# Nanobody variants against a bacterial plasmid stabilization protein

How does a binder cover exposed hydrophobic side chains when charged groups lie right beside them? This site on a bacterial plasmid stabilization system protein mixes nonpolar helix and strand surfaces, which favor burial, with lysine, arginine and glutamate, which need water or a polar partner. All structures and outcomes here are computed predictions of interface quality, untested by experiment.

Target sequence: MKTEYISSFIKDLGALKGSHYYEKIKTMVFEDIPKLPDIDKVKNLRKLKNNKPYYRIRIGEYRIGVRLNNNTLVFMRVLHRKDIVKQIRFSKNLHTPGPSF

Starting nanobody (VHH): QVQLVESGGALVQPGGSLRLSCAASGFNISDVAIRWYRQAPGKEREWVAYILSMVDYKSYEDSVKGRFTISRDDARNTVYLQMNSLKPEDTAVYYCAKATWRGSRLIPDSWGQGTQVTVSS

This is the structural model for those sequences.
């Protein structure tokens, strides 16, 4: 399965260095998920309520926001579940532009 | 003053090894993605390997997996490409590039001058 990663996801993941979940999340998103044949094989996946193809992956205390775009899974954000309350529109915040530079 | 300088290209026999260097100045390699590309005569420039230093992630084009290894030295602000088991089809000018995100894709925005690698008996 093809995967892409926006800058906000990379920043979120980088901020998790030293956390217990960092290596697990890194291995899952860069190695385990790309080896899967399709999105139906992704564990702990949940479609978000909105009418666009957004999903959430749960891993421990973290939630990974993704978008399915023409057979490509785009990794948008990784947030601690406590921080999701501050992100009232988690699905819409997945489109927050990262730095262009 | 962003600058990338490749070095280490040479003429080698098939099965040989080379180590390319990409020395960076004007930015920290730890803050960006660095990609190696290659361009054979008359062909389009193609991706070879990249490193996302922020998360210590490395990726390789299929034809070089298991033969090429990308690495970095933050103290020297330098990225390396170790090339083993070289084949005649690896003959090209090798470029390193600083890449930044445009949406979900990494796009090169600064290039080095290139270093020639020739694999020939």
């Amino acid at each position: 399965m093809k995967t892409e990663y926006i800058s906000s996801f990379i920043k979120d993941l980088g901020a998790l260095k030293g956390s217990h979940y960092y290596e697990k999340i890194k291995t899952m998103v860069f190695e385990d998920i790309p080896k899967l044949p399709d999105i139906d094989k992704v564990k702990n996946l949940r479609k978000l309520k909105n009418n666009k193809p957004y999903y959430r992956i749960r891993i421990g205390e973290y939630r990974i926001g993704v978008r399915l775009n023409n057979n490509t899974l785009v990794f948008m954000r990784v947030l601690h579940r406590k921080d999701i309350v501050k992100q009232i529109r988690f699905s819409k915040n997945l489109h927050t532009p990262g730095p262009s530079f | 003053q962003v600058q990338l300088v490749e070095s280490g290209g040479a003429l080698v026999q098939p099965g040989g090894s080379l180590r390319l260097s990409c020395a960076a100045s004007g930015f920290n390699i730890s803050d960006v993605a660095i990609r190696w590309y290659r361009q054979a005569p008359g062909k389009e420039r193609e991706w070879v390997a990249y490193i996302l230093s922020m998360v210590d992630y490395k990726s390789y084009e299929d034809s070089v997996k298991g033969r090429f290894t990308i690495s970095r030295d933050d103290a020297r602000n330098t990225v390396y490409l170790q090339m083993n088991s070289l084949k005649p089809e690896d003959t090209a000018v090798y470029y390193c590039a600083k890449a930044t995100w445009r949406g979900s894709r990494l796009i090169p925005d600064s290039w080095g001058q290139g270093t020639q690698v020739t694999v020939s008996s």

Numbering is sequential along each chain and follows no antibody scheme. Mutations are always in the binder, and each trial is compared with the parent, the best design so far.

1. What does T100→L/S104→R do in CDR3? The modelled interface deteriorates sharply. In the parent, T100 only grazes the target, while S104 hydrogen-bonds to target E4 and rests against it. The variant has no reliable pose. Arginine could pair with a glutamate but may be too bulky here, though either mutation could be responsible.

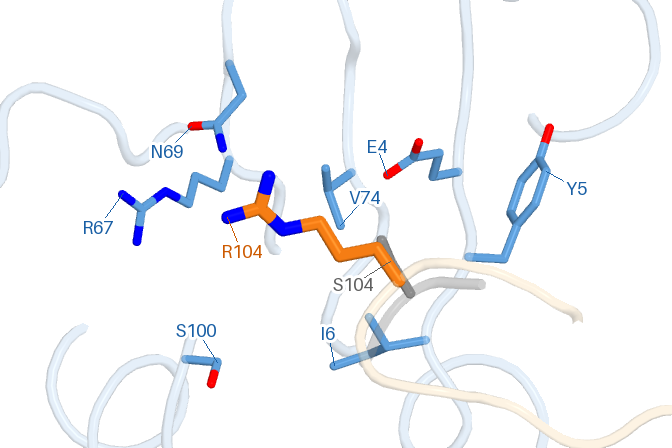
S104→R near target E4, I6 and V74, with the old side chain gray, the new one orange and target residues blue. Each close-up shows one of several predicted models, with close polar atoms joined by dashes; the description keeps to bonds found in a majority of the models.

2. How does L52→I fare in CDR2? Predicted affinity falls. Both isomers only brush target I10 and F30, so the contacts do not explain the difference.

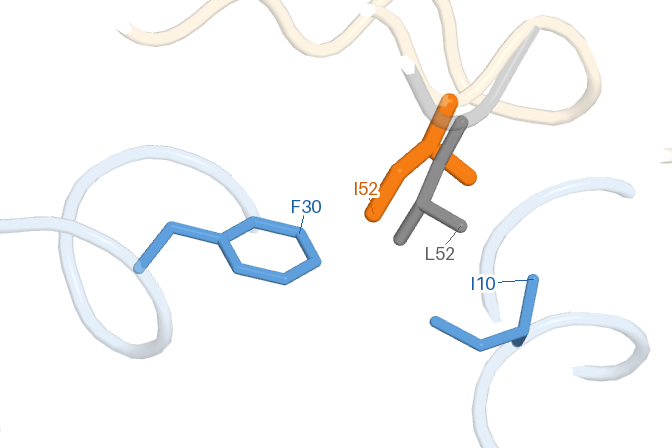
L52→I beside target I10 and F30.

3. What follows from M54→P in CDR2? It is predicted to impair binding severely. M54 lies against target I10 and K11, and its backbone hydrogen-bonds to target K17. With proline, the binder cannot be placed with confidence, perhaps because the ring constrains the loop and lacks methionine's reach.

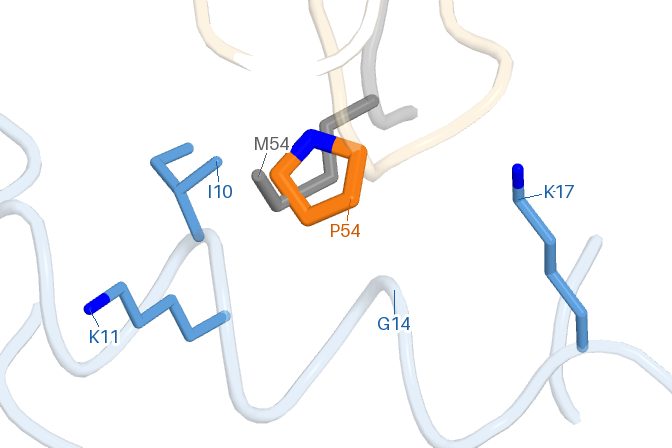
M54→P with target I10, K11, G14 and K17.

4. What about L52→V/S104→G, spanning CDR2 and CDR3? Predicted affinity falls steeply, and no dependable pose remains. Valine shortens a side chain that scarcely reaches target I10 and F30, and glycine removes the hydroxyl that bonds to target E4. Their effects cannot be separated.

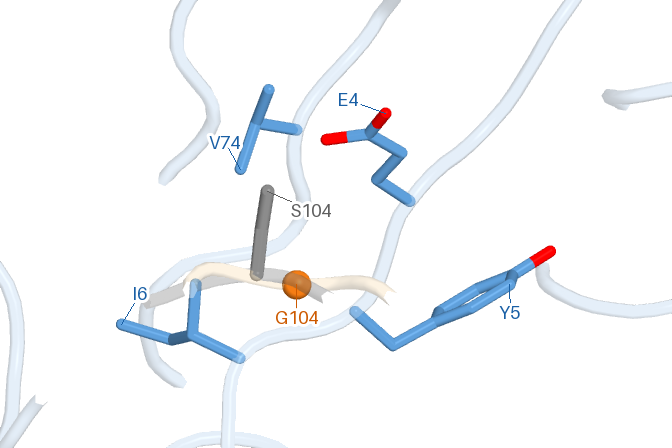
S104→G near target E4, Y5, I6 and V74.

5. What happens with S30→N/S53→V, in CDR1 and CDR2? The modelled interface improves, and this variant becomes the parent. Position 30 makes no lasting contact before or after, and position 53 gives up a faint touch on target K17. Binder D56 also loses its salt bridge to target K17 and its backbone hydrogen bond to target K26, so the contacts leave the gain unexplained.

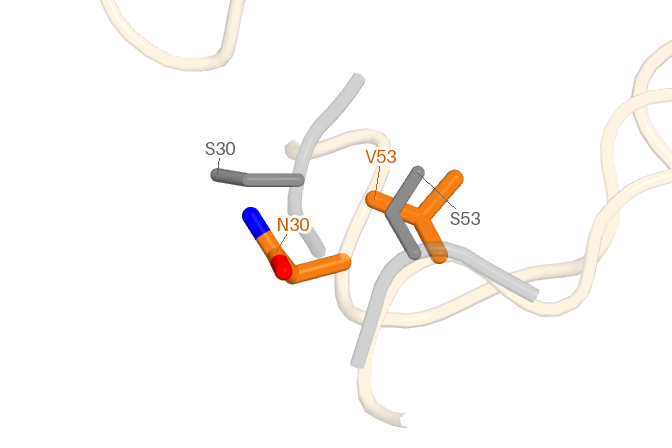
S30→N/S53→V, with no target residue close enough to draw.

6. How does L52→I fare in this parent? Predicted affinity rises, and the mutation is carried forward. Here L52 sits against target F30, whereas I52, branching nearer the backbone, packs against target I10. The contrast with trial 2 suggests that context matters, possibly through the neighboring binder residue V53.

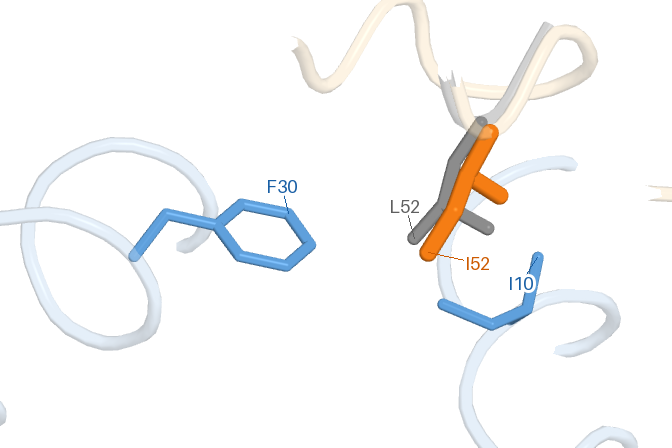
L52→I with target I10 and F30.

7. What does W101→R do in CDR3? It is predicted to diminish binding greatly. W101 covers target I6, S7 and I10 and hydrogen-bonds to the backbone of target Y5. The variant finds no convincing pose. Arginine can also donate hydrogen bonds, but its charged, flexible chain is probably a poor substitute for a flat ring against isoleucines.

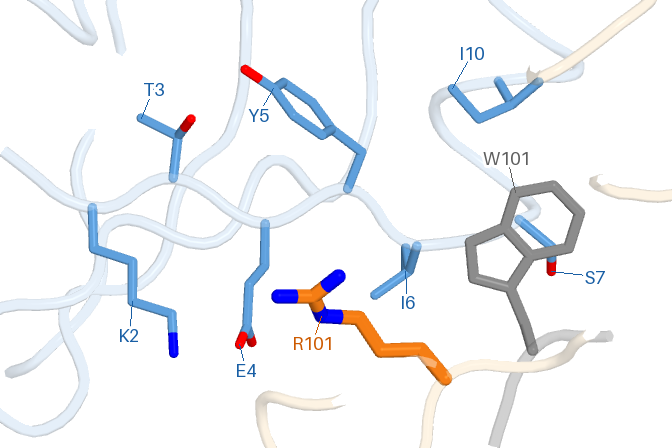
W101→R, laid onto the parent's pose, near target Y5, I6, S7 and I10.

8. And what of W101→Y? The modelled interface deteriorates markedly. Tyrosine contacts target Y5, S7 and I10, but loses target I6 and the hydrogen bond to the target backbone. Binder V55 also loses its packing with target I10. An aromatic ring alone seems insufficient, and the indole's size and NH placement probably both count.

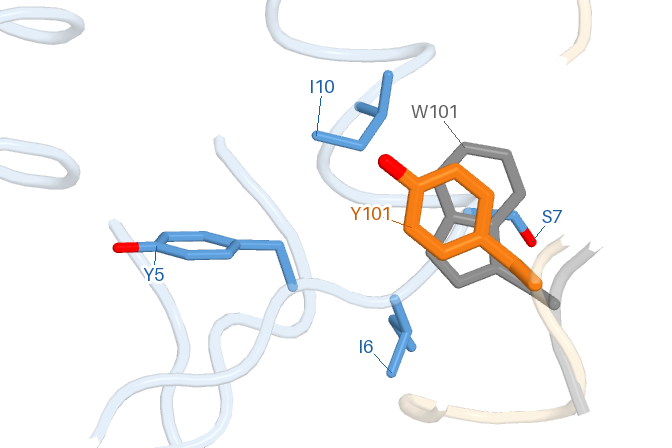
W101→Y beside target Y5, I6, S7 and I10.

9. What comes of T100→S/G103→W in CDR3? The pair is predicted to boost binding, and both mutations enter the parent. Position 100 has no steady contact either way. Where G103 only skims target I6, W103 spreads across target I6, R67, V74, M76 and G98. Covering this largely nonpolar patch is a plausible reason, although this trial isolates neither mutation.

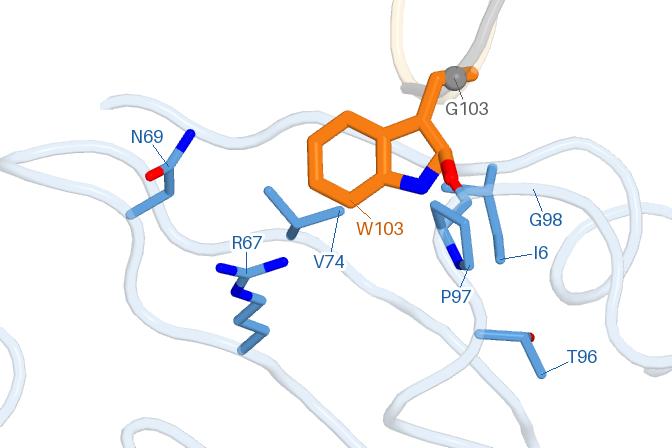
G103→W among target I6, R67, V74 and G98.

10. How does V55→D/S104→I, in CDR2 and CDR3, turn out? Predicted affinity falls sharply, and the binder adopts a different pose. In the parent, V55 nestles among target I10, L13 and F30, with backbone hydrogen bonds to target Y22 and K26. D55 instead meets target I6 and hydrogen-bonds to target S7. Position 104 leaves target E4 and V74 for target L48, Y54, G65 and V66. The cost of burying a carboxylate, the loss of serine's hydroxyl, or both could drive the move.

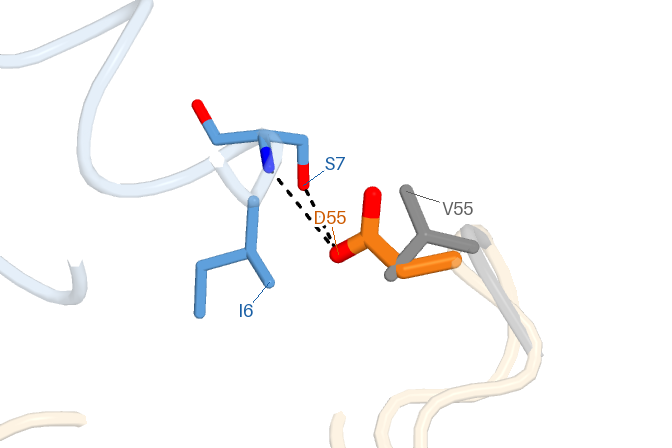
V55→D near target I6 and S7, with the parent laid onto the variant's pose.

11. What about V55→I/S104→Y at the same positions? The modelled interface deteriorates badly. I55 keeps valine's contacts. Y104 lies against target E4, I6 and V74 without serine's hydrogen bond, and binder W103 loses its packing with target I6, V74 and M76. Tyrosine may crowd its neighbor, though a contribution from I55 cannot be excluded.

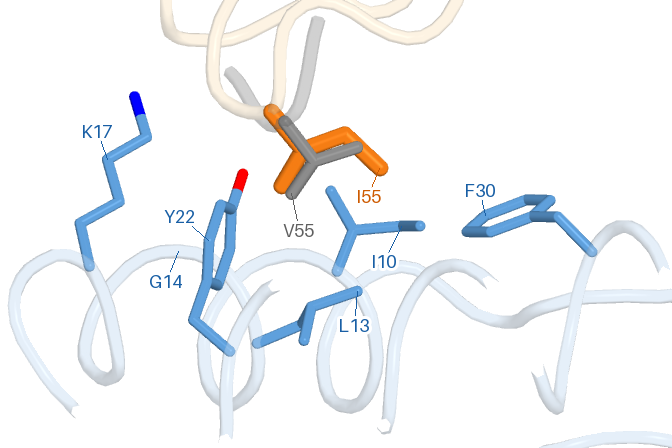
V55→I among target I10, L13, Y22 and F30.

12. What is the effect of M54→A/W103→G, in CDR2 and CDR3? The pair is predicted to diminish binding. A54 keeps the backbone hydrogen bond to target K17 but loses methionine's packing with target I10, K11 and G14. G103 just grazes target I6 and S7, leaving tryptophan's patch uncovered. Both losses of buried surface probably contribute.

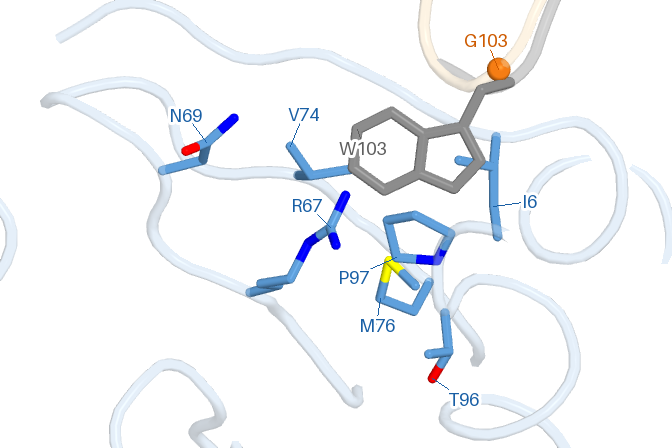
W103→G near target I6, R67, V74 and M76.

13. What does D56→E/R105→Q do across those two loops? Predicted affinity falls steeply, with no reliable pose for the variant. In the parent, the D56 backbone again hydrogen-bonds to target K26, and R105 packs against target E4 in a salt bridge. Neutral glutamine cannot preserve that charge pairing, and the longer glutamate may disturb CDR2. Either could account for the result.

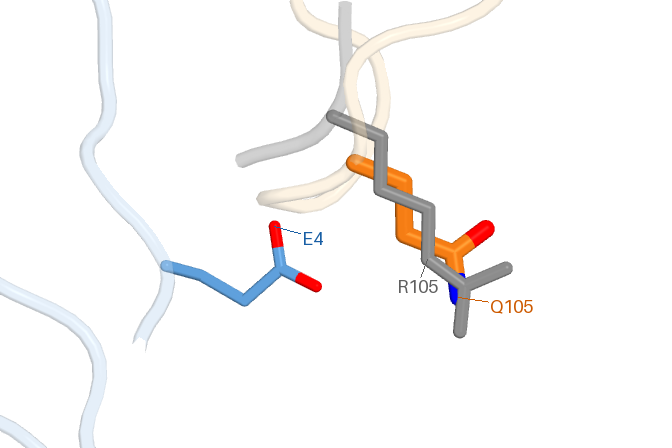
R105→Q beside target E4.

14. How does W103→L fare in CDR3? It is predicted to impair binding severely. The indole spanning target I6, R67, V74, M76 and G98 is gone, and the binder's placement becomes uncertain. Hydrophobicity alone appears insufficient. Yet designs with glycine here keep a pose, so lost contacts are not the whole explanation, and leucine's branched shape may fit poorly.

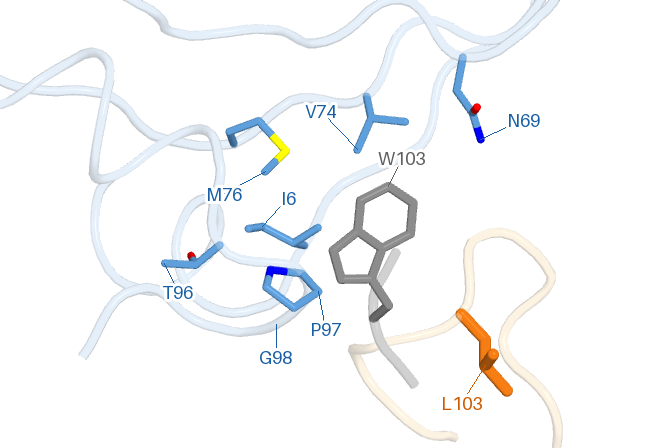
W103→L, laid onto the parent's pose, near target I6, V74, M76 and G98.

15. What follows from K58→P/W103→G, in CDR2 and CDR3? The modelled interface deteriorates. Position 58 has no persistent contact as lysine or proline, while G103 trades broad packing for a light touch on target I6 and S7. The resemblance to trial 12 points toward the missing tryptophan, without ruling out an effect of proline.

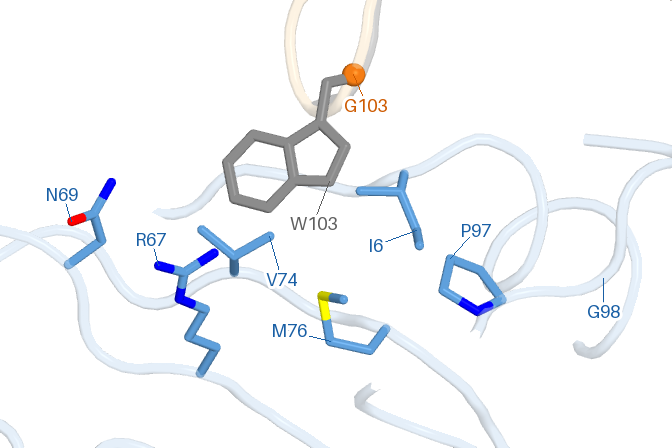
W103→G with target I6, R67, V74, M76 and G98.

16. What does S104→T do in CDR3? Predicted affinity falls. Threonine keeps the hydrogen bond to target E4 and the packing with target E4 and V74, and it adds target I6. However, binder W103 loses its packing with target V74, suggesting that even an extra methyl group competes for space.

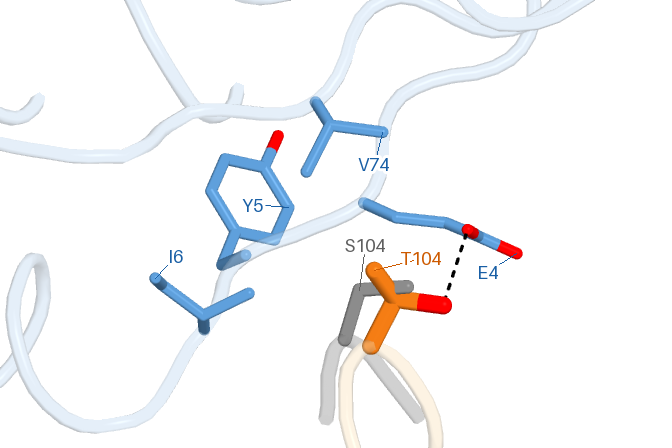
S104→T beside target E4, Y5, I6 and V74.

The best design overall comes from trial 9 and carries S30→N/L52→I/S53→V/T100→S/G103→W. Its interface is modelled with confidence, and its predicted binding is far better than that of the start.

Final sequence: QVQLVESGGALVQPGGSLRLSCAASGFNINDVAIRWYRQAPGKEREWVAYIIVMVDYKSYEDSVKGRFTISRDDARNTVYLQMNSLKPEDTAVYYCAKASWRWSRLIPDSWGQGTQVTVSS

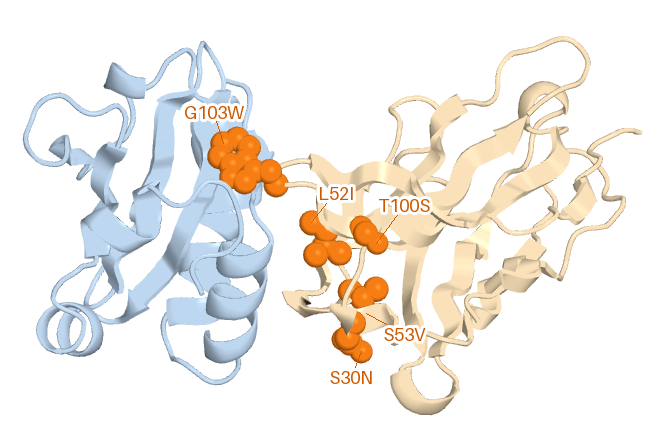
The whole final complex, with the target pale blue, the binder pale orange and side chains that differ from the start as orange spheres.

What, then, does this target want from a binder? In CDR2, the predictions favor nonpolar packing against the target's helices. Binder I52, M54, V55 and Y57 cover the surface around target I10 and F30, while the loop's backbone hydrogen-bonds to target K17, Y22 and K26. Isoleucine at 52 is favored only once N30 and V53 are present.

In CDR3, they favor tryptophan at 101 to cover target I6 and I10 and bond to the backbone of target Y5, and another at 103 to span the patch around target V74 and M76. A small serine at 104 hydrogen-bonds to target E4 without crowding its neighbor, and R105 supplies the complementary charge, though its contribution is not tested alone.

The predictions disfavor proline at 54, replacing either tryptophan, and extra bulk at 104. Negative charge at 55 and loss of positive charge at 105 also look risky, although that evidence comes only from paired mutations.